Student: A phenylalanine on one of the target's helices stands out at this site. Its protein is an invasion associated locus B family protein from Bradyrhizobium: MKVTLSLPMTRLTLLCTVLMVLAHGSGRTETPRPDGPRPSMMNCASGVSPEQRRRCDEEAFRQVESGSQSTQLEGGWRLVRSRDPEGGSDAISAMHVVDSSESDPRLAGLSLQCGRDGIDVALIVLEPLARSERPTVALAAGGKRAEFEASVVQGGAALRLPANASKLVAGDWQSTAELSVEIATKPNAILGVVPISGLSTALSYLSQNCHVK

The starting minibinder is: MKEFSKKASLYLTAFDYKEVKKDRKKQFKKRIIKNPKKAKKYEKLLEEFKEHIVAQLKKYKKR

Co-folded model of the target and the binder:
Amino acid sequence: MKVTLSLPMTRLTLLCTVLMVLAHGSGRTETPRPDGPRPSMMNCASGVSPEQRRRCDEEAFRQVESGSQSTQLEGGWRLVRSRDPEGGSDAISAMHVVDSSESDPRLAGLSLQCGRDGIDVALIVLEPLARSERPTVALAAGGKRAEFEASVVQGGAALRLPANASKLVAGDWQSTAELSVEIATKPNAILGVVPISGLSTALSYLSQNCHVK
Amino acid sequence: MKEFSKKASLYLTAFDYKEVKKDRKKQFKKRIIKNPKKAKKYEKLLEEFKEHIVAQLKKYKKR
Repeated sequence: MKVTLSLPMTRLTLLCTVLMVLAHGSGRTETPRPDGPRPSMMNCASGVSPEQRRRCDEEAFRQVESGSQSTQLEGGWRLVRSRDPEGGSDAISAMHVVDSSESDPRLAGLSLQCGRDGIDVALIVLEPLARSERPTVALAAGGKRAEFEASVVQGGAALRLPANASKLVAGDWQSTAELSVEIATKPNAILGVVPISGLSTALSYLSQNCHVK
Repeated sequence: MKEFSKKASLYLTAFDYKEVKKDRKKQFKKRIIKNPKKAKKYEKLLEEFKEHIVAQLKKYKKR
């Protein structure tokens, strides 16, 4: 009498085959053979293949990285310094990324810079907005909510708040753990959360690098 | 007062993208099971943003 033990082994075999196919999903990569670490970086002319374009974009970011430095601060803040490629003074910001688990993917983070009239406050967005837009930005911290009309800067990637937002940064936000963000955009608003614990330390370091007189 | 050139400010924005990409990669590895649609949308947004930033950098480089 042959027994039905083969049924369990058949299911086990099928599972292994499925796993091999899924692990072989890296096979779609065909083992990224390896154009090697840099074989095609020299050819970044327009009209390249999508793969070469990706490598060219990576090289462009490496050039930015070579001109930029960052220091991690308390609470996940980063102090970012970037050389002016035209020989001017270094640009300096304090940056904090969003809480990705609580935020719309389009919101990247909060950036603070030295400004003429105090700290410039900007939100970084991954979906660039048109320069003509003036989205309303609502920010809430510590149970207080404020609204601002933002301007679109940095080629659409940043929403700069008006100067009166620096009062909140210099005051109420420094005792708060989270900043709630709402950006009025179409078709739907961008909602998110930025952790801001450690803001006072970040501002102290930023201010030491500002020569605002 | 110190005003940053447009090129230097763009460098800061490009560097912010890099930091956001690093941080999100860490967090999405921990969260990919909970919200795979969000993770996929975020990857698309990062790729499109990278292309946008490169286009902006090329504008100032052609000077």

Tutor: That is target F61, which meets both binder helices. The first helix also crosses the target's strands, and the second reaches its loops. All structures and binding outcomes here are computed, not measured.

Student: Trial 1 is L12F+K50S+E51W. Binder L12 lies on target strand residues including V80, A91 and S93, K50 touches F61, and E51 has no stable partner.

Tutor: It underperforms the parent, our best design so far, in silico. No reliable pose emerges, and the mutations cannot be judged separately.

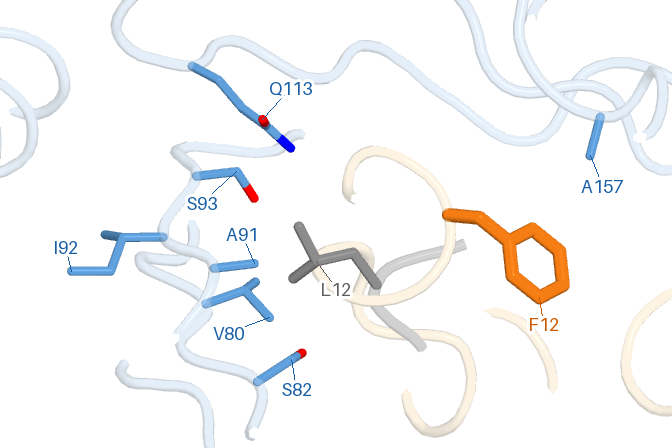
L12F near target V80, A91 and S93, with the old side chain gray, the new one orange and target residues blue. Each close-up shows one of several predicted models, with close polar atoms joined by dashes; the text follows the consensus of the predictions, so the two can differ.

Student: What about Y42P? That tyrosine rests against target P105.

Tutor: Binding is less likely, by the model. Proline only grazes P105, and probably also disturbs the second helix, since it lacks a backbone NH.

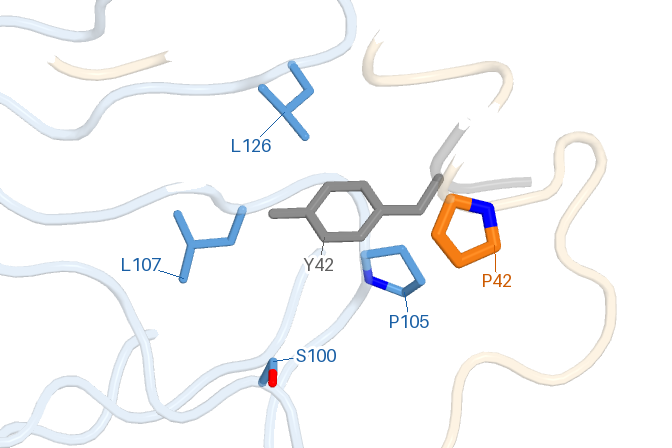
Y42P beside target S100, P105 and L126.

Student: R31E reverses a charge in a binder loop, where arginine makes no lasting target contact.

Tutor: The prediction is essentially unchanged. Glutamate just brushes target S100 and S101, so this charge seems unimportant.

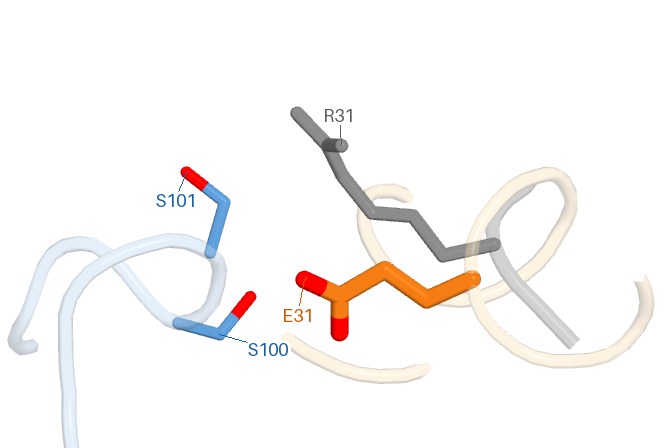
R31E near target S100 and S101.

Student: F4Y adds a hydroxyl to a ring lying against target D90 and A91.

Tutor: It performs much like the parent in silico. Tyrosine touches A91, I92 and Q113 and hydrogen bonds to the I92 backbone, for no evident gain.

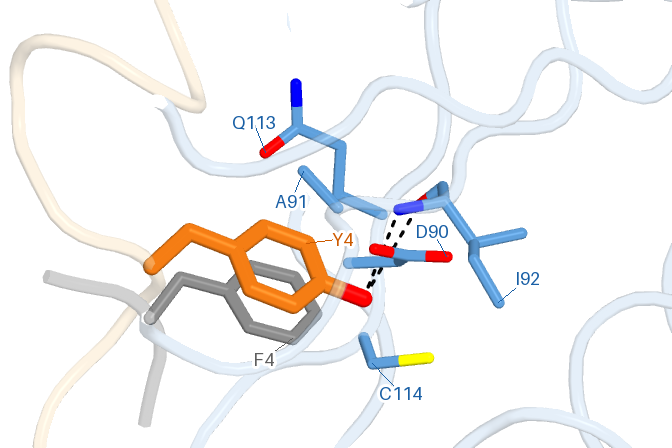
F4Y with target D90, A91, I92 and Q113.

Student: And L46K, where the leucine meets target L126?

Tutor: The design is far less likely to bind, by the model, and has no dependable pose. Presumably lysine spoils a hydrophobic contact by putting a charge where water is scarce.

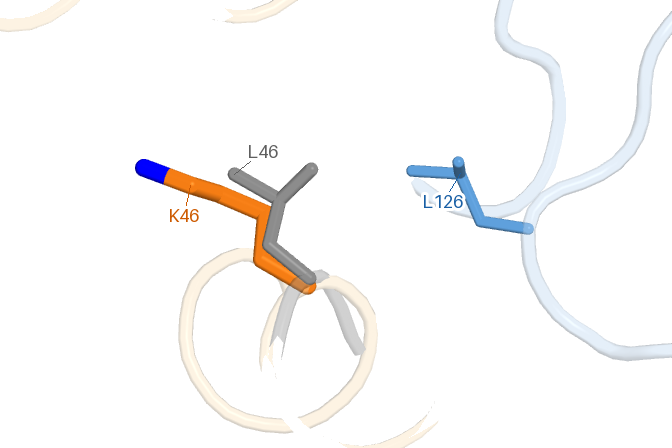
L46K, overlaid on the earlier design's pose, beside target L126.

Student: Trial 6 is F49R+E51R+H52T. F49 covers target V125, L126 and A157, and E51 has no steady contact. H52 touches P128 and hydrogen bonds to the G155 backbone.

Tutor: It holds level in silico. R49 lies along I124, L126 and A157 and bonds to the backbone of V125 and A157, perhaps making up for the lost ring. T52 touches G155 without the hydrogen bond, and R51 stays unengaged.

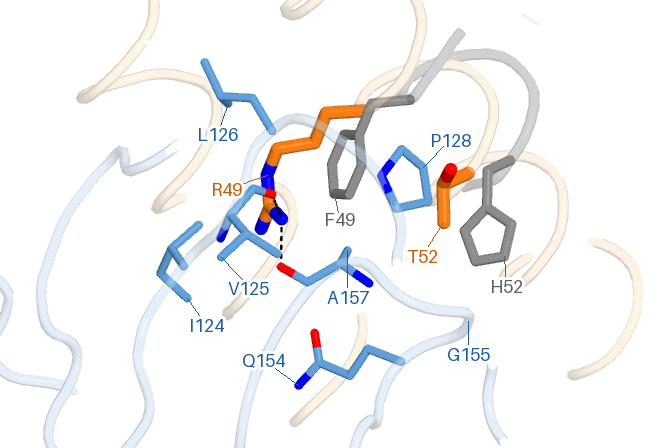
F49R and H52T around target V125, L126, G155 and A157.

Student: How does F4L+Y42I+K59E fare? F4 sits on target D90 and A91, Y42 on P105, and K59 on nothing consistently.

Tutor: About as likely to bind, by the model. L4 touches A91 and Q113, I42 keeps P105, and E59 remains free. Position 42 apparently can manage without an aromatic ring.

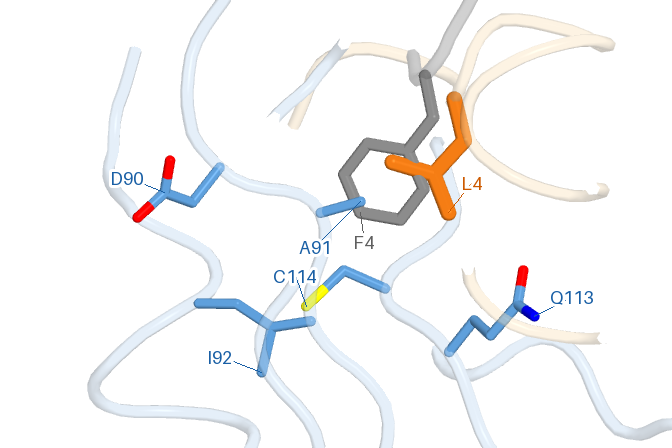
F4L near target D90, A91 and Q113.

Student: In S9V+L45G+V54L, S9 grazes target Q154, L45 contacts P105, R106 and L126, and V54 meets D57.

Tutor: This one underperforms in silico, with no trustworthy pose. Glycine removes a packing side chain and favors helices poorly, making it a suspect, though the other mutations may contribute.

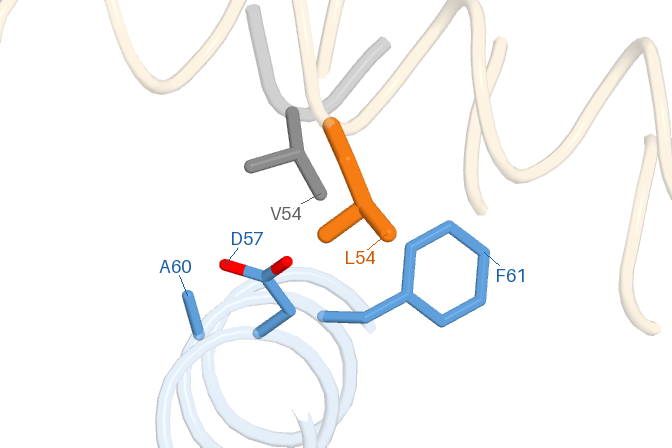
V54L beside target D57, A60 and F61.

Student: Trial 9 is F4R+Q27H+I53V. F4 lies on target D90 and A91, Q27 hydrogen bonds to the S100 backbone, and I53 hardly reaches F61.

Tutor: The model makes it less likely to bind. R4 exchanges its packing for a bond to the C114 backbone, H27 touches S100 and S101 without a hydrogen bond, and V53 meets F61. Either lost interaction might be responsible.

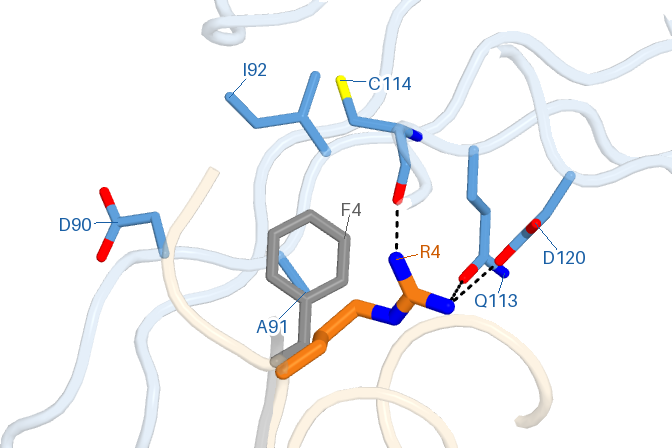
F4R with target D90, A91 and C114.

Student: What if F4L alone replaces that ring on target D90 and A91?

Tutor: In silico, there is little difference. Leucine again touches A91 and Q113, so a smaller hydrophobic group seems sufficient.

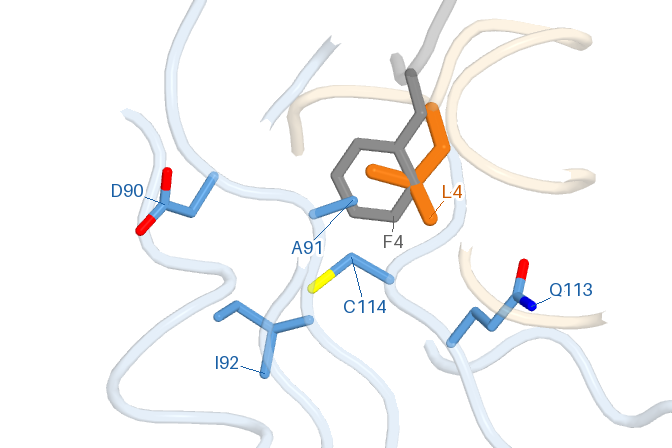
F4L beside target A91, I92 and Q113.

Student: E3Y replaces a glutamate that forms a salt bridge with target R116.

Tutor: The modelled chance of binding stays similar. Tyrosine touches C114, G115 and H211 and bonds to the H211 backbone. The bridge is either dispensable or compensated. The starting design is still the parent.

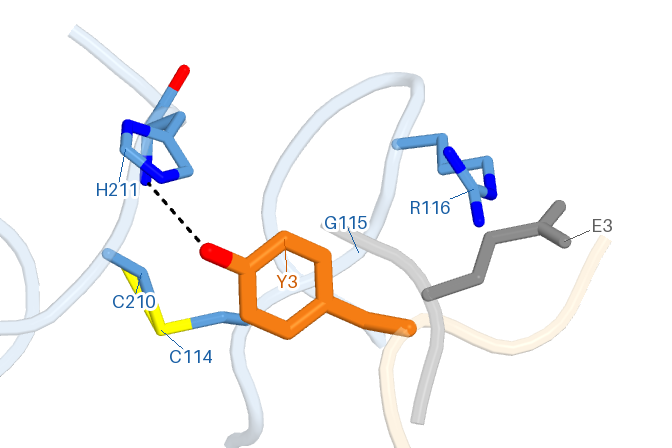
E3Y among target C114, G115, R116 and H211.

Student: And D16Q? The aspartate, in the first helix, lies against target M95.

Tutor: It outperforms by a wide margin in silico and becomes the parent. Glutamine keeps M95, adds I124, and hydrogen bonds to S93 and S111. It probably reaches hydroxyls that aspartate cannot, while avoiding a buried charge beside hydrophobic residues.

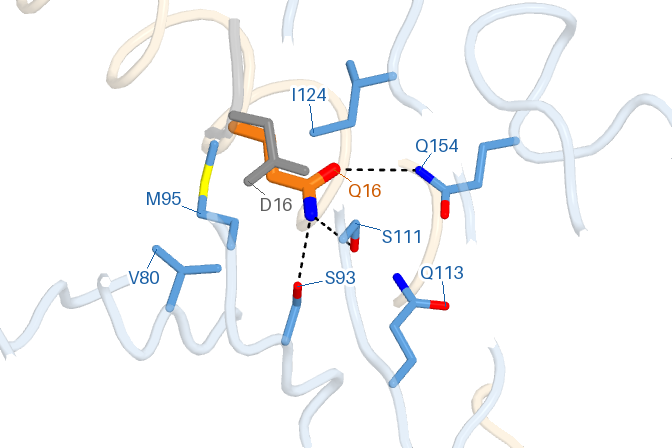
D16Q among target S93, M95, S111 and I124.

Student: Trial 13 is L12E+Q27L+F49Y. L12 covers target strand residues including V80 and A91, Q27 hydrogen bonds to S100, and F49 touches L126, P128 and A157.

Tutor: It is less likely to bind than the new parent, by the model, and the pose moves. E12 bonds to S93, S111 and Q113, L27 merely touches S100 and S101, and Y49 loses P128. The new bonds may not repay burying a carboxylate, though its effect is not isolated.

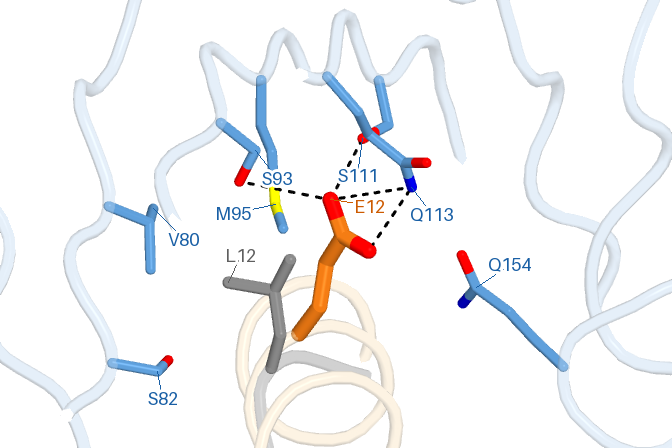
L12E with target V80, S93, S111 and Q113.

Student: D23E lengthens an acid that pairs with target R78 and touches V97.

Tutor: It roughly ties the parent in silico. Glutamate keeps both interactions, so either length appears to serve.

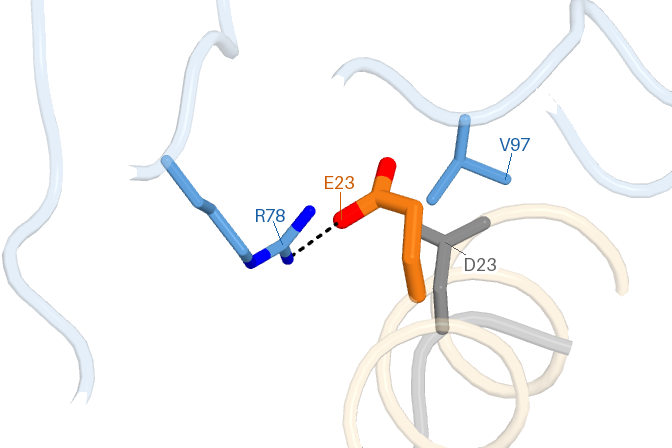
D23E beside target R78 and V97.

Student: What about A8H+L12F+V20I+Y42W? A8 touches target D84, L12 the strands around V80 and A91, and V20 touches A108. Y42 rests on P105 and bonds to the S100 backbone.

Tutor: Binding becomes more likely, by the model, and all four are carried forward. H8 hydrogen bonds to the backbone of S82, R83 and D84. F12 reaches Q113 and Q154, I20 adds M95, V97 and I124, and W42 keeps P105 but loses the bond. Larger side chains plausibly fill spare room, though none earns individual credit. L12F also appeared in trial 1, so its company seems to matter.

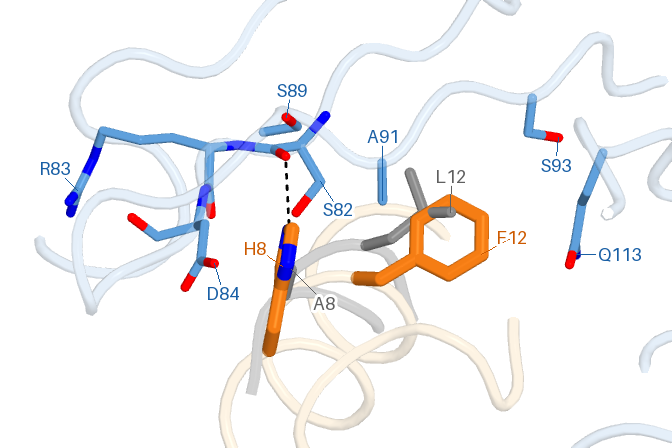
L12F and A8H near target S82, R83, D84 and Q113.

Student: Trial 16 is K18L+W42Y+F49M. K18 touches target F61 and forms a salt bridge with E65, W42 sits on P105, and F49 on L126, P128 and A157.

Tutor: It outperforms in silico and takes over as parent. L18 touches F61 and E65 without the bridge, the restored Y42 meets S100 and P105, and M49 adds E127. Leucine may suit the F61 ring and flexible methionine the loop, but the contacts do not settle which helps.

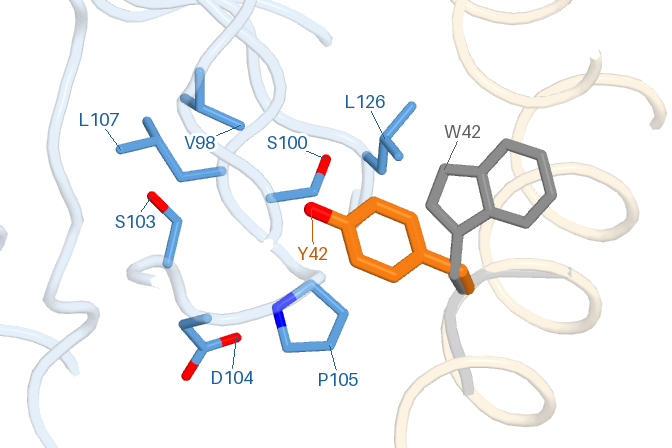
W42Y beside target S100, P105 and L126.

Student: In Q16M+D23E+V54A, Q16 now hydrogen bonds to target S111 and Q154 and touches I124. D23 lies on V97, and V54 on F61.

Tutor: By the model, it is much less likely to bind. M16 touches M95 and I124 without hydrogen bonding, E23 keeps V97, and A54 meets D57 instead of F61. D23E was neutral earlier, so suspicion falls on the lost amide or the smaller residue 54.

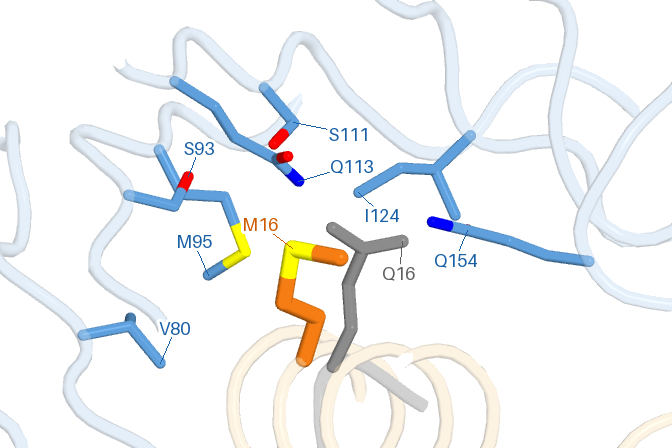
Q16M among target M95, S111, I124 and Q154.

Student: And S5E+Y11S+Q16V? S5 hydrogen bonds to target E86, Y11 lies on V64 and P85, and Q16 bonds to S111 and Q154.

Tutor: It underperforms heavily in silico, and the binder shifts. E5 has no stable contact, S11 scarcely reaches V64 and S68, and V16 touches M95, A108 and I124 without hydrogen bonds. H8 also loses its bonds to S82 and R83. Losing the amide may again matter, as may losing the ring or placing an acid near E86.

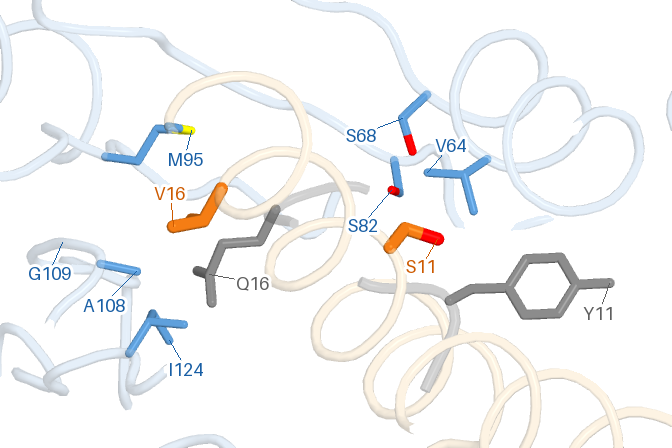
Q16V and Y11S with target V64, S68, M95 and I124.

Student: Which design is best overall?

Tutor: The one from trial 16, carrying A8H+L12F+D16Q+K18L+V20I+F49M. It far outperforms the start in silico, with a confidently predicted interface: MKEFSKKHSLYFTAFQYLEIKKDRKKQFKKRIIKNPKKAKKYEKLLEEMKEHIVAQLKKYKKR

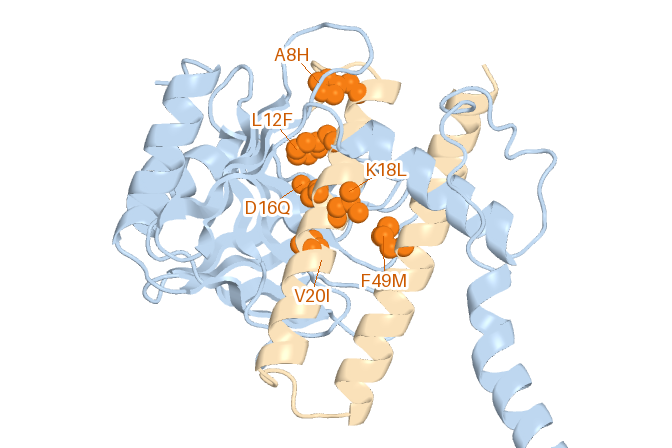
The final complex, with the target pale blue, the binder pale orange and side chains that differ from the start as orange spheres.

Student: So what does this target want from a binder?

Tutor: The predictions most clearly favor glutamine at binder position 16, a neutral hydrogen bonder reaching target S111 and its neighbors. Around it, the best design has aromatic rings at 11, 12 and 15, isoleucine at 20 against M95 and I124, and histidine at 8 bonding to the target backbone. Several of these arrived in groups or were never varied alone, so their individual worth is uncertain.

The predictions also favor hydrophobic cover for target F61, from binder Y17, L18, I53 and V54, and for the P105 and L126 loops, from Y42, L45, L46 and M49. Positions 3, 4 and 31 tolerate some change, as does acid length at 23. Avoid lysine at 46 and proline at 42. On evidence from combined mutations, be wary of glycine at 45, an acid at 12, and purely hydrophobic replacements for Q16.